# Designing a minibinder for voltage-gated potassium channel subunit beta-2

The target was voltage-gated potassium channel subunit beta-2.

Target sequence: MYPESTTGSPARLSLRQTGSPGMIYSTRYGSPKRQLQFYRNLGKSGLRVSCLGLGTWVTFGGQITDEMAEHLMTLAYDNGINLFDTAEVYAAGKAEVVLGNIIKKKGWRRSSLVITTKIFWGGKAETERGLSRKHIIEGLKASLERLQLEYVDVVFANRPDPNTPMEETVRAMTHVINQGMAMYWGTSRWSSMEIMEAYSVARQFNLIPPICEQAEYHMFQREKVEVQLPELFHKIGVGAMTWSPLACGIVSGKYDSGIPPYSRASLKGYQWLKDKILSEEGRRQQAKLKELQAIAERLGCTLPQLAIAWCLRNEGVSSVLLGASNAEQLMENIGAIQVLPKLSSSIVHEIDSILGNKPYSKKDYRS

Starting binder sequence: SEEEKRAEDEAILQEFVRYLQSGNVTPETFEKRAQRIAARGVSGDQIQDLFEVNQFYFAENPELYKIFIRILF

In silico complex, binder last:
């Protein structure tokens, strides 16, 4: 028997499978423990995504130059990241243009990439918004033109549309998949009930259900990913693709020693921020961040690396989207992969005790 | 309560949207209002809604978009 053969992932191909310590080596990239793998199935679909992805929300076409965007994509790709996420709305379409130009310029094989985009906000006019069949088809066609791609791997419904019947949306998503414009579809900022409704419609009419939800997840926002989505993952195979692992910079440690002299909190006109940081509530949050920093130091990592690894440890998380603006930040964030195996149950418990915000759940989904 | 906090956060976000529609927007006043949103600790969903609702305003006012990004991200 040839256990190292043909499972299809680089981590599994590096395995020494025949009863050797290779199973232990593979815990980082091809182990039975899903949360330790570098490549994971998106939800329970067959699509393999890197456990880190590069987001484009505020960076591409906006915060950073096209040259920096190309540099960041190249660094991500060279480090095994295959997931690049954008949306028609980002920078009014410029993020998709920049991403498409880079892909074309670099000449990477299409099969080596997982490209995702999102549809809802197609234009200035009210008639160019939503999840109607018309906008899904027209919006995705326009996105494919900007991306210079024949297909995206996942098209996301960027938010729920209360003005469109769910059956129409699910039929439109199924249509664009059957036309080869997308391989899968997913949801973003949908409730678990809305996702279940889409699943029920798909099952009732033999249509294609969504495979993942994009959701905010970090040490200070846990309920959706830790309580609601695990049930969906186990029952209907919907995974989580998470964003904002650093809570918009809060989990960077920049205020862990009070207000640095050159921080924005010390600048003229920032008195409201200074007052909030020095309040009783702000001091408690800073104390939590200081204790988290101490854990990071014990593990030999930075606080951002700890925060990202903490997100990655969650079994239902297929990938964590990074929003880096420079190469040093991106490489630091990628380093979270090396922290992930250090998150023992005792470390996780210690973090939970510091945070004091572990959401209540009646179920243990491992049984 | 969390419901009261959510209502307050929504009110602040709606006030920001009304400010953008007022015709009295300067880089200085815009920066102060963005800073208040950042200080409130509103959810990433609410910040993303504010960005997406106003994306075409930001496309027409790139200097204000740069301020918005710098403060909220």
């Amino acid at each position: 028997m040839y256990p190292e053969s043909t499972t299809g992932s680089p981590a599994r191909l590096s395995l020494r499978q025949t009863g050797s310590p290779g199973m232990i080596y593979s815990t980082r990239y091809g182990s039975p423990k899903r949360q330790l793998q570098f490549y994971r199935n998106l939800g329970k679909s067959g699509l393999r995504v890197s456990c880190l992805g590069l987001g484009t929300w505020v960076t591409f076409g906006g915060q950073i130059t096209d040259e920096m965007a190309e540099h960041l994509m190249t660094l991500a790709y060279d480090n095994g990241i295959n997931l690049f996420d954008t949306a028609e709305v980002y920078a009014a379409g410029k993020a998709e243009v920049v991403l498409g130009n880079i892909i074309k310029k670099k000449g990477w094989r299409r099969s080596s990439l997982v490209i995702t985009t999102k549809i809802f906000w197609g234009g200035k006019a009210e008639t160019e918004r939503g999840l109607s069949r018309k906008h899904i088809i027209e919006g995705l066609k326009a996105s494919l033109e900007r991306l210079q791609l024949e297909y995206v791997d996942v098209v996301f419904a960027n938010r729920p549309d209360p003005n469109t019947p769910m059956e129409e949306t699910v039929r439109a998503m199924t249509h664009v998949i059957n036309q080869g414009m997308a391989m899968y579809w997913g949801t973003s900022r949908w409730s678990s009930m809305e996702i279940m409704e889409a699943y029920s419609v798909a099952r009732q009419f033999n249509l294609i259900p969504p495979i993942c939800e994009q959701a905010e997840y970090h040490m200070f926002q846990r309920e959706k990913v830790e309580v609601q989505l695990p049930e969906l993952f186990h029952k209907i195979g919907v995974g989580a693709m998470t964003w904002s692992p650093l809570a918009c910079g809060i989990v960077s440690g920049k205020y862990d020693s009070g207000i640095p002299p050159y921080s924005r909190a010390s600048l003229k006109g920032y008195q409201w921020l200074k007052d909030k940081i020095l309040s009783e509530e702000g001091r408690r949050q800073q104390a939590k961040l200081k204790e988290l920093q101490a854990i990071a130091e014990r593990l030999g990592c930075t606080l951002p690396q700890l925060a990202i690894a903490w997100c990655l440890r969650n079994e239902g998380v297929s990938s964590v989207l990074l929003g880096a603006s420079n190469a040093e930040q991106l490489m630091e964030n990628i380093g979270a992969i090396q922290v992930l195996p250090k998150l023992s149950s005792s470390i996780v418990h210690e973090i939970d005790s510091i945070l004091g915000n572990k959401p209540y759940s009646k179920k243990d989904y491992r049984s | 309560s969390e419901e009261e906090k959510r209502a307050e956060d929504e009110a602040i976000l709606q006030e920001f949207v009304r400010y953008l529609q007022s015709g009295n927007v300067t880089p200085e006043t815009f920066e102060k209002r963005a800073q208040r949103i950042a200080a409130r600790g509103v959810s990433g969903d609410q910040i993303q809604d504010l960005f997406e609702v106003n994306q075409f305003y930001f496309a027409e006012n790139p200097e204000l978009y740069k301020i918005f990004i710098r403060i909220l991200f």

All structures and outcomes here were computed by a structure prediction model that scored the interface, and none was confirmed by experiment.

## 1. Asp49 to Lys

The first candidate changed the binder's Asp49 to Lys. In helix 3 of the starting design, this aspartate formed salt bridges with the target's Arg159 and Arg189.

The candidate ranked far worse, and the model could not place it on the target with confidence. A positive charge facing these arginines probably turned attraction into repulsion. The starting design was retained.

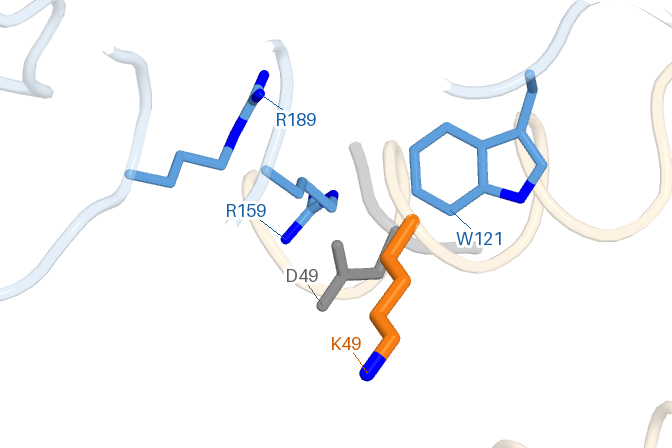
Asp49 to Lys near the target's Trp121, Arg159 and Arg189, with the old side chain in gray, the new one in orange and target residues in blue. The close-ups each come from a single predicted structure, whose polar contacts are dashed; the discussion ignores those that don't recur across predictions.

## 2. Lys32 to Glu and Gln35 to Ala

Both mutations lay in the binder's helix 2. Lys32 had no consistent contact with the target, while Gln35 rested against the target's Trp272.

The pair was expected to enhance affinity and was carried forward. Glu32 stayed clear of the target, and Ala35 only grazed the target's Tyr270. However, the binder's Glu31 now met Tyr270, its Arg36 met Trp272, and its Asp45 gained a backbone hydrogen bond with the target's Glu216. A smaller side chain or the altered charge may have let the helix settle differently, but neither mutation can be credited alone.

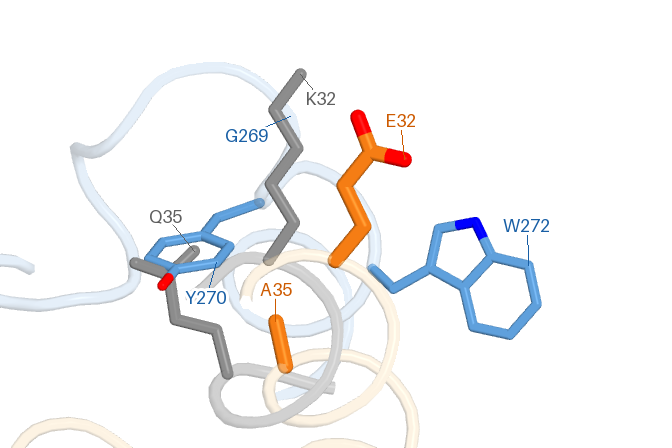
Gln35 to Ala and Lys32 to Glu, with the target's Gly269, Tyr270 and Trp272.

## 3. Glu2 to Asp and Glu52 to Lys

The binder's Glu2, in helix 1, touched the target's Ser191 and hydrogen-bonded to Gln228. Glu52, in helix 3, lay against the target's Val89 and Trp121, hydrogen-bonded to Trp121 and Asn158, and formed a salt bridge with Arg189.

Predicted affinity was far lower, no reliable binding pose emerged, and both mutations were dropped. The charge reversal beside Arg189 was the likelier cause, although the shortening at position 2 was not tested separately.

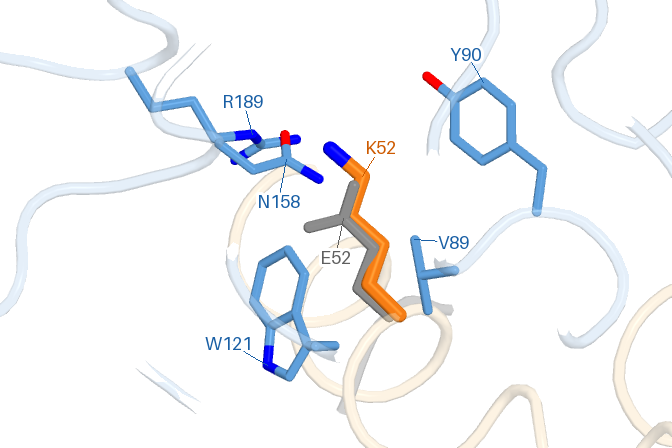
Glu52 to Lys, with the target's Val89, Tyr90, Trp121, Asn158 and Arg189.

## 4. Phe51 to Tyr

This mutation added a hydroxyl to the binder's Phe51, a helix 3 residue that leaned on the target's Trp57.

The candidate was superior by the score and became the best design so far. Tyr51 still met Trp57, and it also touched the target's Val58 and hydrogen-bonded to that residue's backbone. Tyrosine probably suited the site because it added a polar anchor while preserving aromatic packing. Elsewhere, the binder's Glu2 gained hydrogen bonds to the target's Ser192 and its Glu10 paired with Arg159, while its Glu31 and Arg36 lost their contacts.

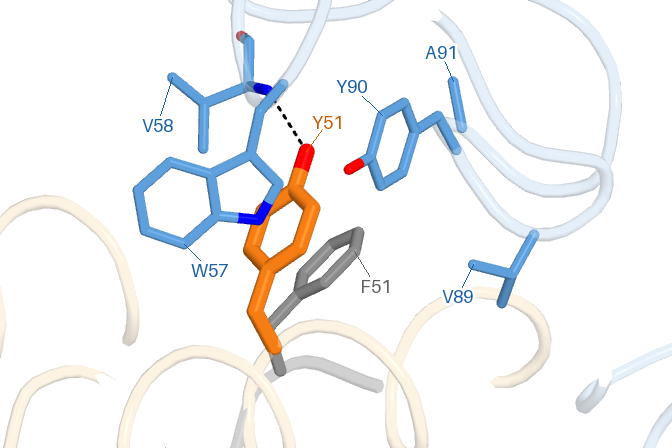
Phe51 to Tyr, with the target's Trp57, Val58, Val89, Tyr90 and Ala91.

## 5. Asp45 to Arg and Ala59 to Leu

In the binder's helix 3, Asp45 lay against the target's Arg189 and near the similarly charged Glu216. Ala59 just reached the target's Ala92.

Together the mutations were expected to reduce affinity, so neither was kept. Leu59 packed against Ala92, but Arg45 only brushed the target's Arg189, Glu216, Gln221 and Trp243, and the binder's Tyr51 lost its hydrogen bond. Arginine may have traded repulsion from Glu216 for repulsion from Arg189, though the bulkier leucine could also have contributed.

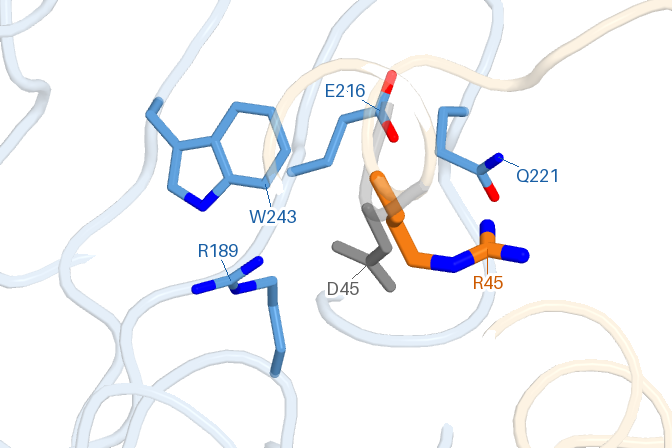
Asp45 to Arg, with the target's Arg189, Glu216, Gln221 and Trp243.

## 6. Ala35 to Trp and Asp49 to Ile

The binder's Ala35 had no lasting target contact at this stage, whereas Asp49 still bridged the target's Arg159 and Arg189.

This candidate ranked worse and was set aside. Trp35 spread across the target's Arg264, Tyr270, Trp272 and Leu273, while Ile49 touched Arg189 without any charge pairing. Other contacts shifted, with the binder's Ala38 leaving the target's Trp272, for example. The lost salt bridges plausibly outweighed the added packing, but the effect of tryptophan alone remained unknown.

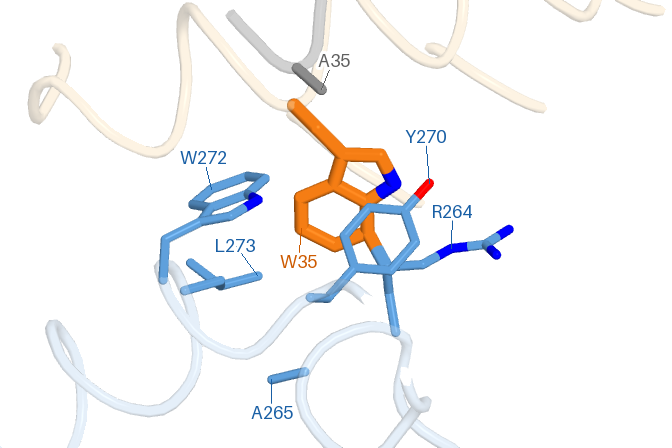
Ala35 to Trp, with the target's Arg264, Ala265, Tyr270, Trp272 and Leu273.

## 7. Arg6 to Phe and Arg70 to Trp

The binder's Arg6, in helix 1, touched the target's Pro160 and formed a salt bridge with Glu194. Arg70, in helix 4, lay against the target's Arg264 and Tyr270, with a backbone hydrogen bond to the former and a hydrogen bond to the latter.

The result was far inferior by the score, and the pair was discarded. Phe6 found no regular partner, and Trp70 scarcely reached Tyr270. Rigid aromatic rings apparently could not replace the reach and polar bonding of arginine, although the cost could not be divided between the sites.

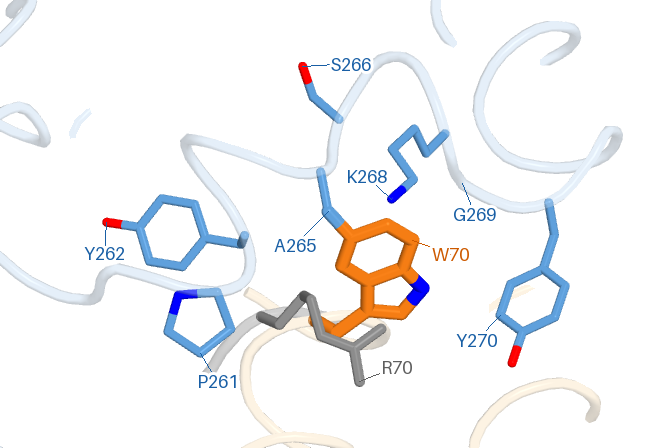
Arg70 to Trp, with the target's Pro261, Tyr262 and nearby residues through Tyr270.

## 8. Ala38 to Leu

This mutation enlarged the binder's Ala38, which sat in helix 2 against the target's Trp272.

Predicted affinity was essentially unchanged, and alanine was retained. Leu38 touched the same tryptophan and nothing new, suggesting room for extra bulk but little reward for it. The binder's Glu2 lost its contacts with the target's Ser191 and Ser192, so that loss did not necessarily bring a penalty.

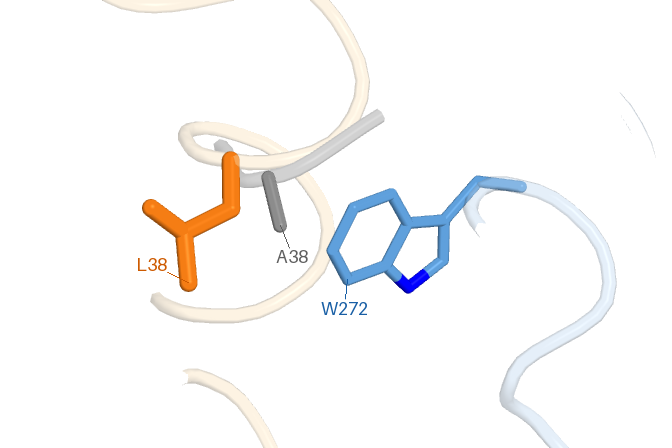
Ala38 to Leu, with the target's Trp272.

## 9. Leu72 to Ile

The binder's Leu72, in helix 4, made no persistent contact with the target. The mutation moved its branch point closer to the backbone.

The candidate ranked worse and was not adopted. Ile72 grazed the target's Trp272, and the binder's Glu2 again left the target's serines. These contacts did not readily explain the decline. Isoleucine may have fitted the helix or the binder's own core less well.

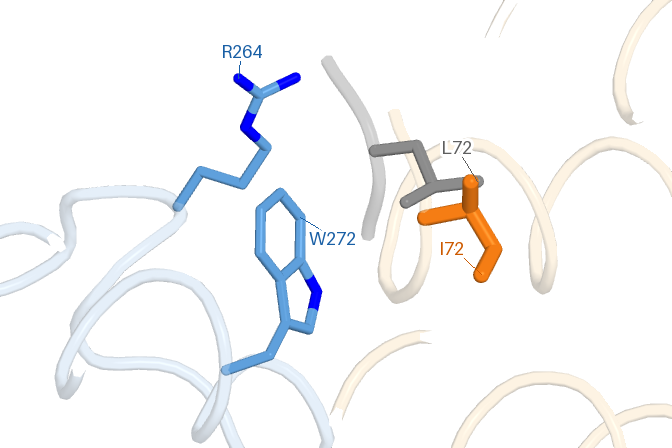
Leu72 to Ile, with the target's Arg264 and Trp272.

## 10. Glu2 to Arg and Glu10 to Ile

Both mutations removed acids from the binder's helix 1. Glu2 touched the target's Ser191, Ser192 and Gln228 and hydrogen-bonded to Ser192, while Glu10 formed a salt bridge with Arg159.

Predicted affinity was lower, and both glutamates stayed. Arg2 found a new salt bridge with the target's Glu223, but Ile10 had no stable partner. The binder's Tyr51 and Glu52 also lost hydrogen bonds to the target's Val58 and Trp121, respectively. The new charge pair apparently did not make up for the polar interactions given up.

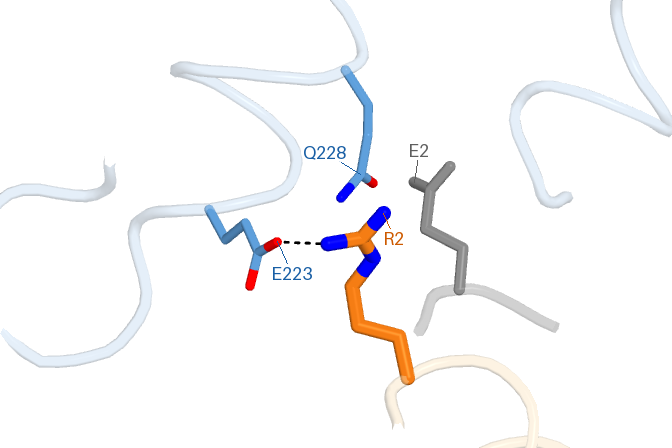
Glu2 to Arg, with the target's Glu223 and Gln228 and the old binder laid onto the new pose.

## 11. Ala35 to Met and Gln55 to Lys

The binder's Ala35 stood clear of the target. Gln55, in helix 3, touched the target's Val89 and hydrogen-bonded to the backbone of Ala91.

The combination was inferior by the score and was dropped. The binder shifted on the target, with Met35 lying against the target's Arg264, Tyr270 and Trp272. Lys55 touched Val89 and Trp121 and bonded to the backbone of Trp121 instead. Either mutation could have caused the shift. As with tryptophan, a larger residue at position 35 added contacts in a candidate that fared worse overall.

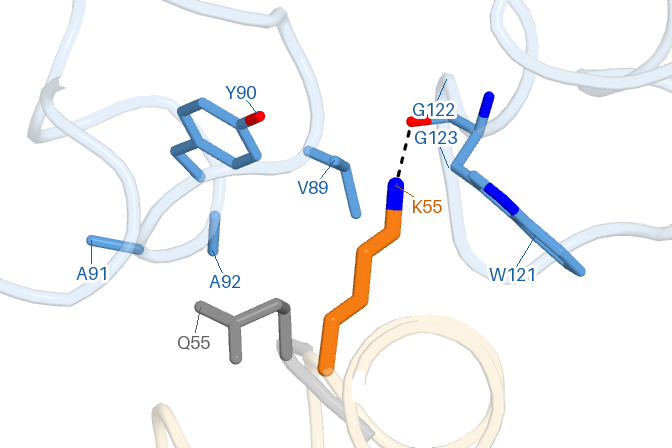
Gln55 to Lys, with the target's Val89 to Ala92 and Trp121 to Gly123.

## 12. Asp49 to Leu

Here the binder's Asp49, partner of the target's Arg159 and Arg189, was replaced by an uncharged residue of similar shape.

The mutation was expected to reduce affinity greatly and was rejected. Leu49 packed against the target's Trp121 and Arg159. The binder's Asp45 and Glu52 picked up salt bridges with Arg189 and Arg159, respectively, evidently without compensating. Together with the lysine and isoleucine candidates, this suggested that position 49 needed its negative charge.

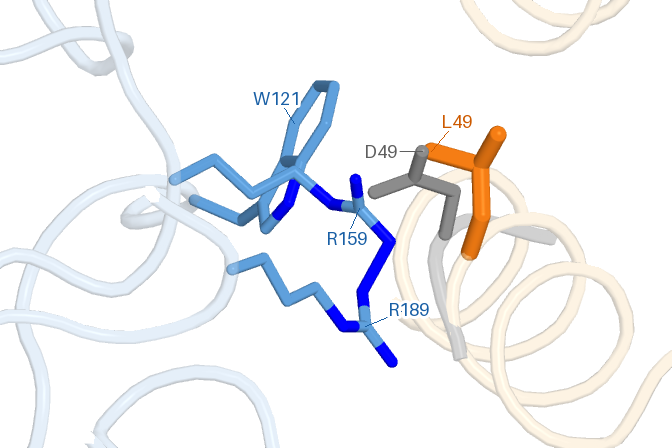
Asp49 to Leu, with the target's Trp121, Arg159 and Arg189.

## 13. Phe56 to Ile and Ile69 to Leu

The binder's Phe56, in helix 3, covered the target's Ala92, Gly122, Gly123 and Lys124. Ile69, in helix 4, made a backbone hydrogen bond with the target's Arg264.

The candidate ranked worse, leaving the best design so far unchanged. Ile56 touched Val89, Trp121, Gly123 and Lys124 on the target, while Leu69 lost the hydrogen bond and only skimmed Val58. A flat ring may suit the exposed backbone of a glycine-rich loop better than a branched chain, but the change at position 69 could also have been responsible.

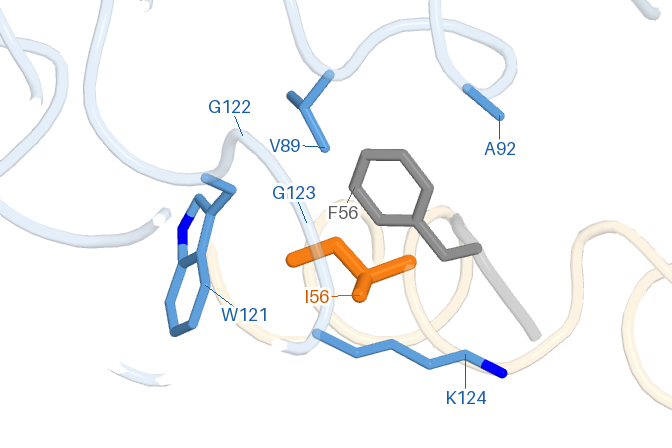
Phe56 to Ile, with the target's Val89, Ala92 and Trp121 to Lys124.

## 14. Gln48 to Met

The binder's Gln48, in helix 3, sat among the target's Trp57, Arg189 and Trp243.

Predicted affinity was higher, and this candidate became the best design so far. Met48 kept the same partners, although the binder's Ile47 lost contact with Trp57. The gain therefore probably came from a better chemical match. Methionine is flexible and similar in size to glutamine, and it can lie against tryptophan rings without burying a polar amide.

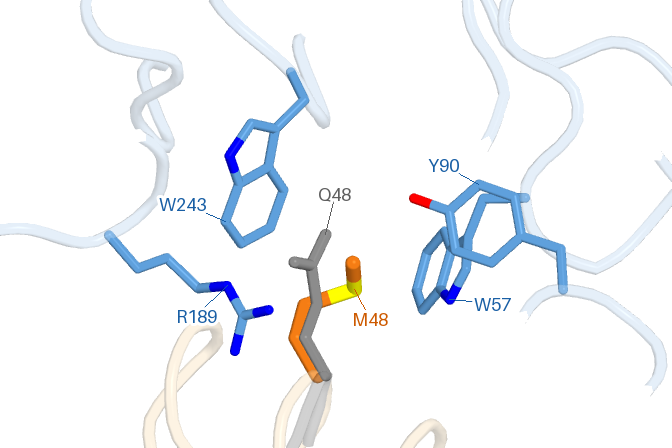
Gln48 to Met, with the target's Trp57, Tyr90, Arg189 and Trp243.

## 15. Tyr65 to His

The binder's Tyr65, in helix 4, made only glancing contact with the target's Val58 and Gln63.

Histidine proved far inferior by the score and was not kept. His65 just reached the target's Gly62, and the binder moved, bringing its Glu32 and Ala35 against the target's Gly269. So large a penalty was hard to explain from such light contacts. Tyrosine may have supported the binder's own fold.

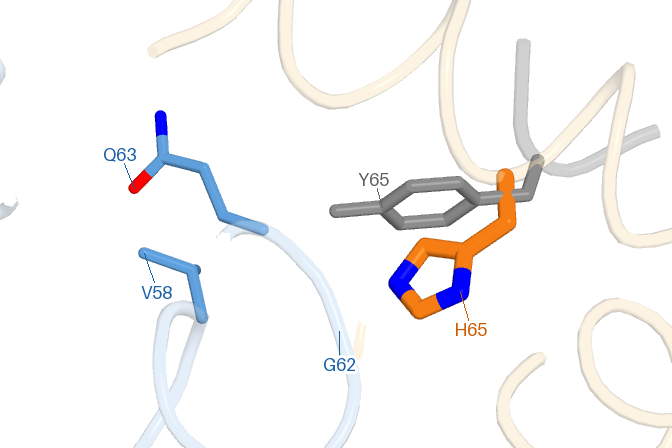
Tyr65 to His, with the target's Val58, Gly62 and Gln63.

## 16. Tyr57 to Phe

This mutation removed the hydroxyl from the binder's Tyr57, a helix 3 residue resting on the target's Lys124.

The candidate ranked far worse, so tyrosine remained. Phe57 had no consistent target contact, and the pose changed, with the binder's helix 2 meeting the target's Gly269, Trp272 and Lys276. The hydroxyl may have helped position the ring near the lysine, but no hydrogen bond to the target accounted for its importance.

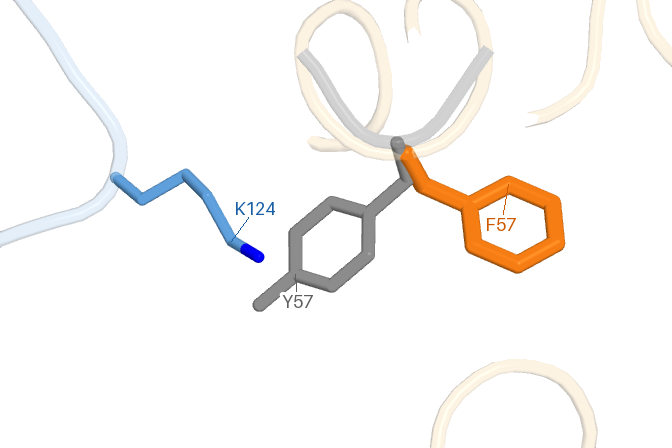
Tyr57 to Phe, with the target's Lys124.

## 17. Glu31 to Arg

The binder's Glu31, in helix 2, had no sustained target contact in the best design so far. The mutation reversed its charge.

Predicted affinity was far lower, and the mutation was discarded. Arg31 also stayed clear of the target, and the binder's Glu2 lost its serine contacts. Direct contacts left the size of the drop unexplained. Longer-range repulsion from basic target residues such as Arg264 was one possibility.

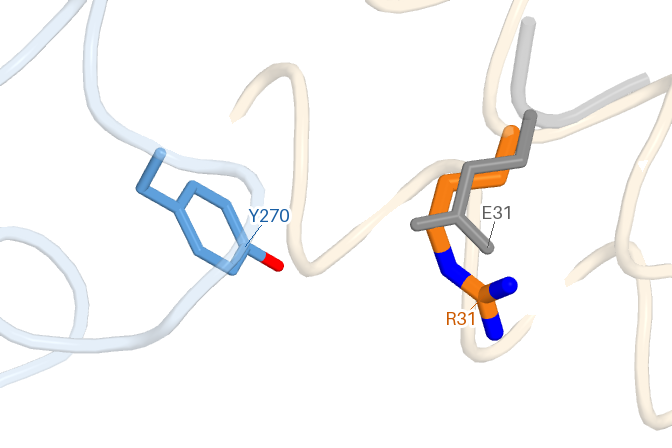
Glu31 to Arg, with the target's Tyr270.

## The resulting design

Candidate 14 was the best overall. It carried Lys32 to Glu, Gln35 to Ala, Gln48 to Met and Phe51 to Tyr, ranked far better than the starting design, and had a confidently predicted interface.

Final binder sequence: SEEEKRAEDEAILQEFVRYLQSGNVTPETFEERAARIAARGVSGDQIMDLYEVNQFYFAENPELYKIFIRILF

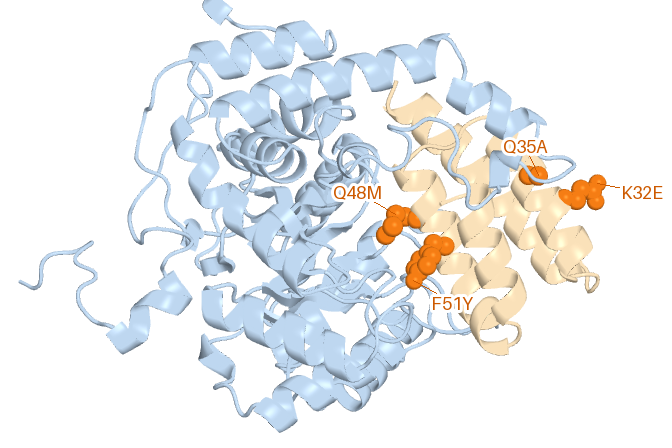
The final complex, with the target in pale blue, the binder in pale orange and side chains that differ from the start as orange spheres.

## What this target wants from a binder

The predictions favored an interface built on the binder's helix 3, with acids facing the target's Arg159 and Arg189. The evidence was clearest for Asp49, supported by Glu52 and by Glu10 from helix 1. Beside this charged patch, they favored flexible, nonpolar methionine at position 48, against the target's Trp57 and Trp243, and tyrosine at position 51, reaching the backbone of the target's Val58.

Around that core, the predictions favored keeping the binder's Tyr57, Tyr65, Glu31 and Leu72, despite their sparse or absent target contacts. Paired mutations gave weaker support for Phe56 over the target's glycine-rich loop, for the polar Glu2, Arg6, Asp45, Gln55 and Arg70, and for Glu32 with a small Ala35.

The predictions disfavored positive or hydrophobic replacements for the acids facing the target's arginines, and gave no sign of a reward for extra bulk near its Trp272. Even conservative mutations away from the main contacts could carry large predicted costs.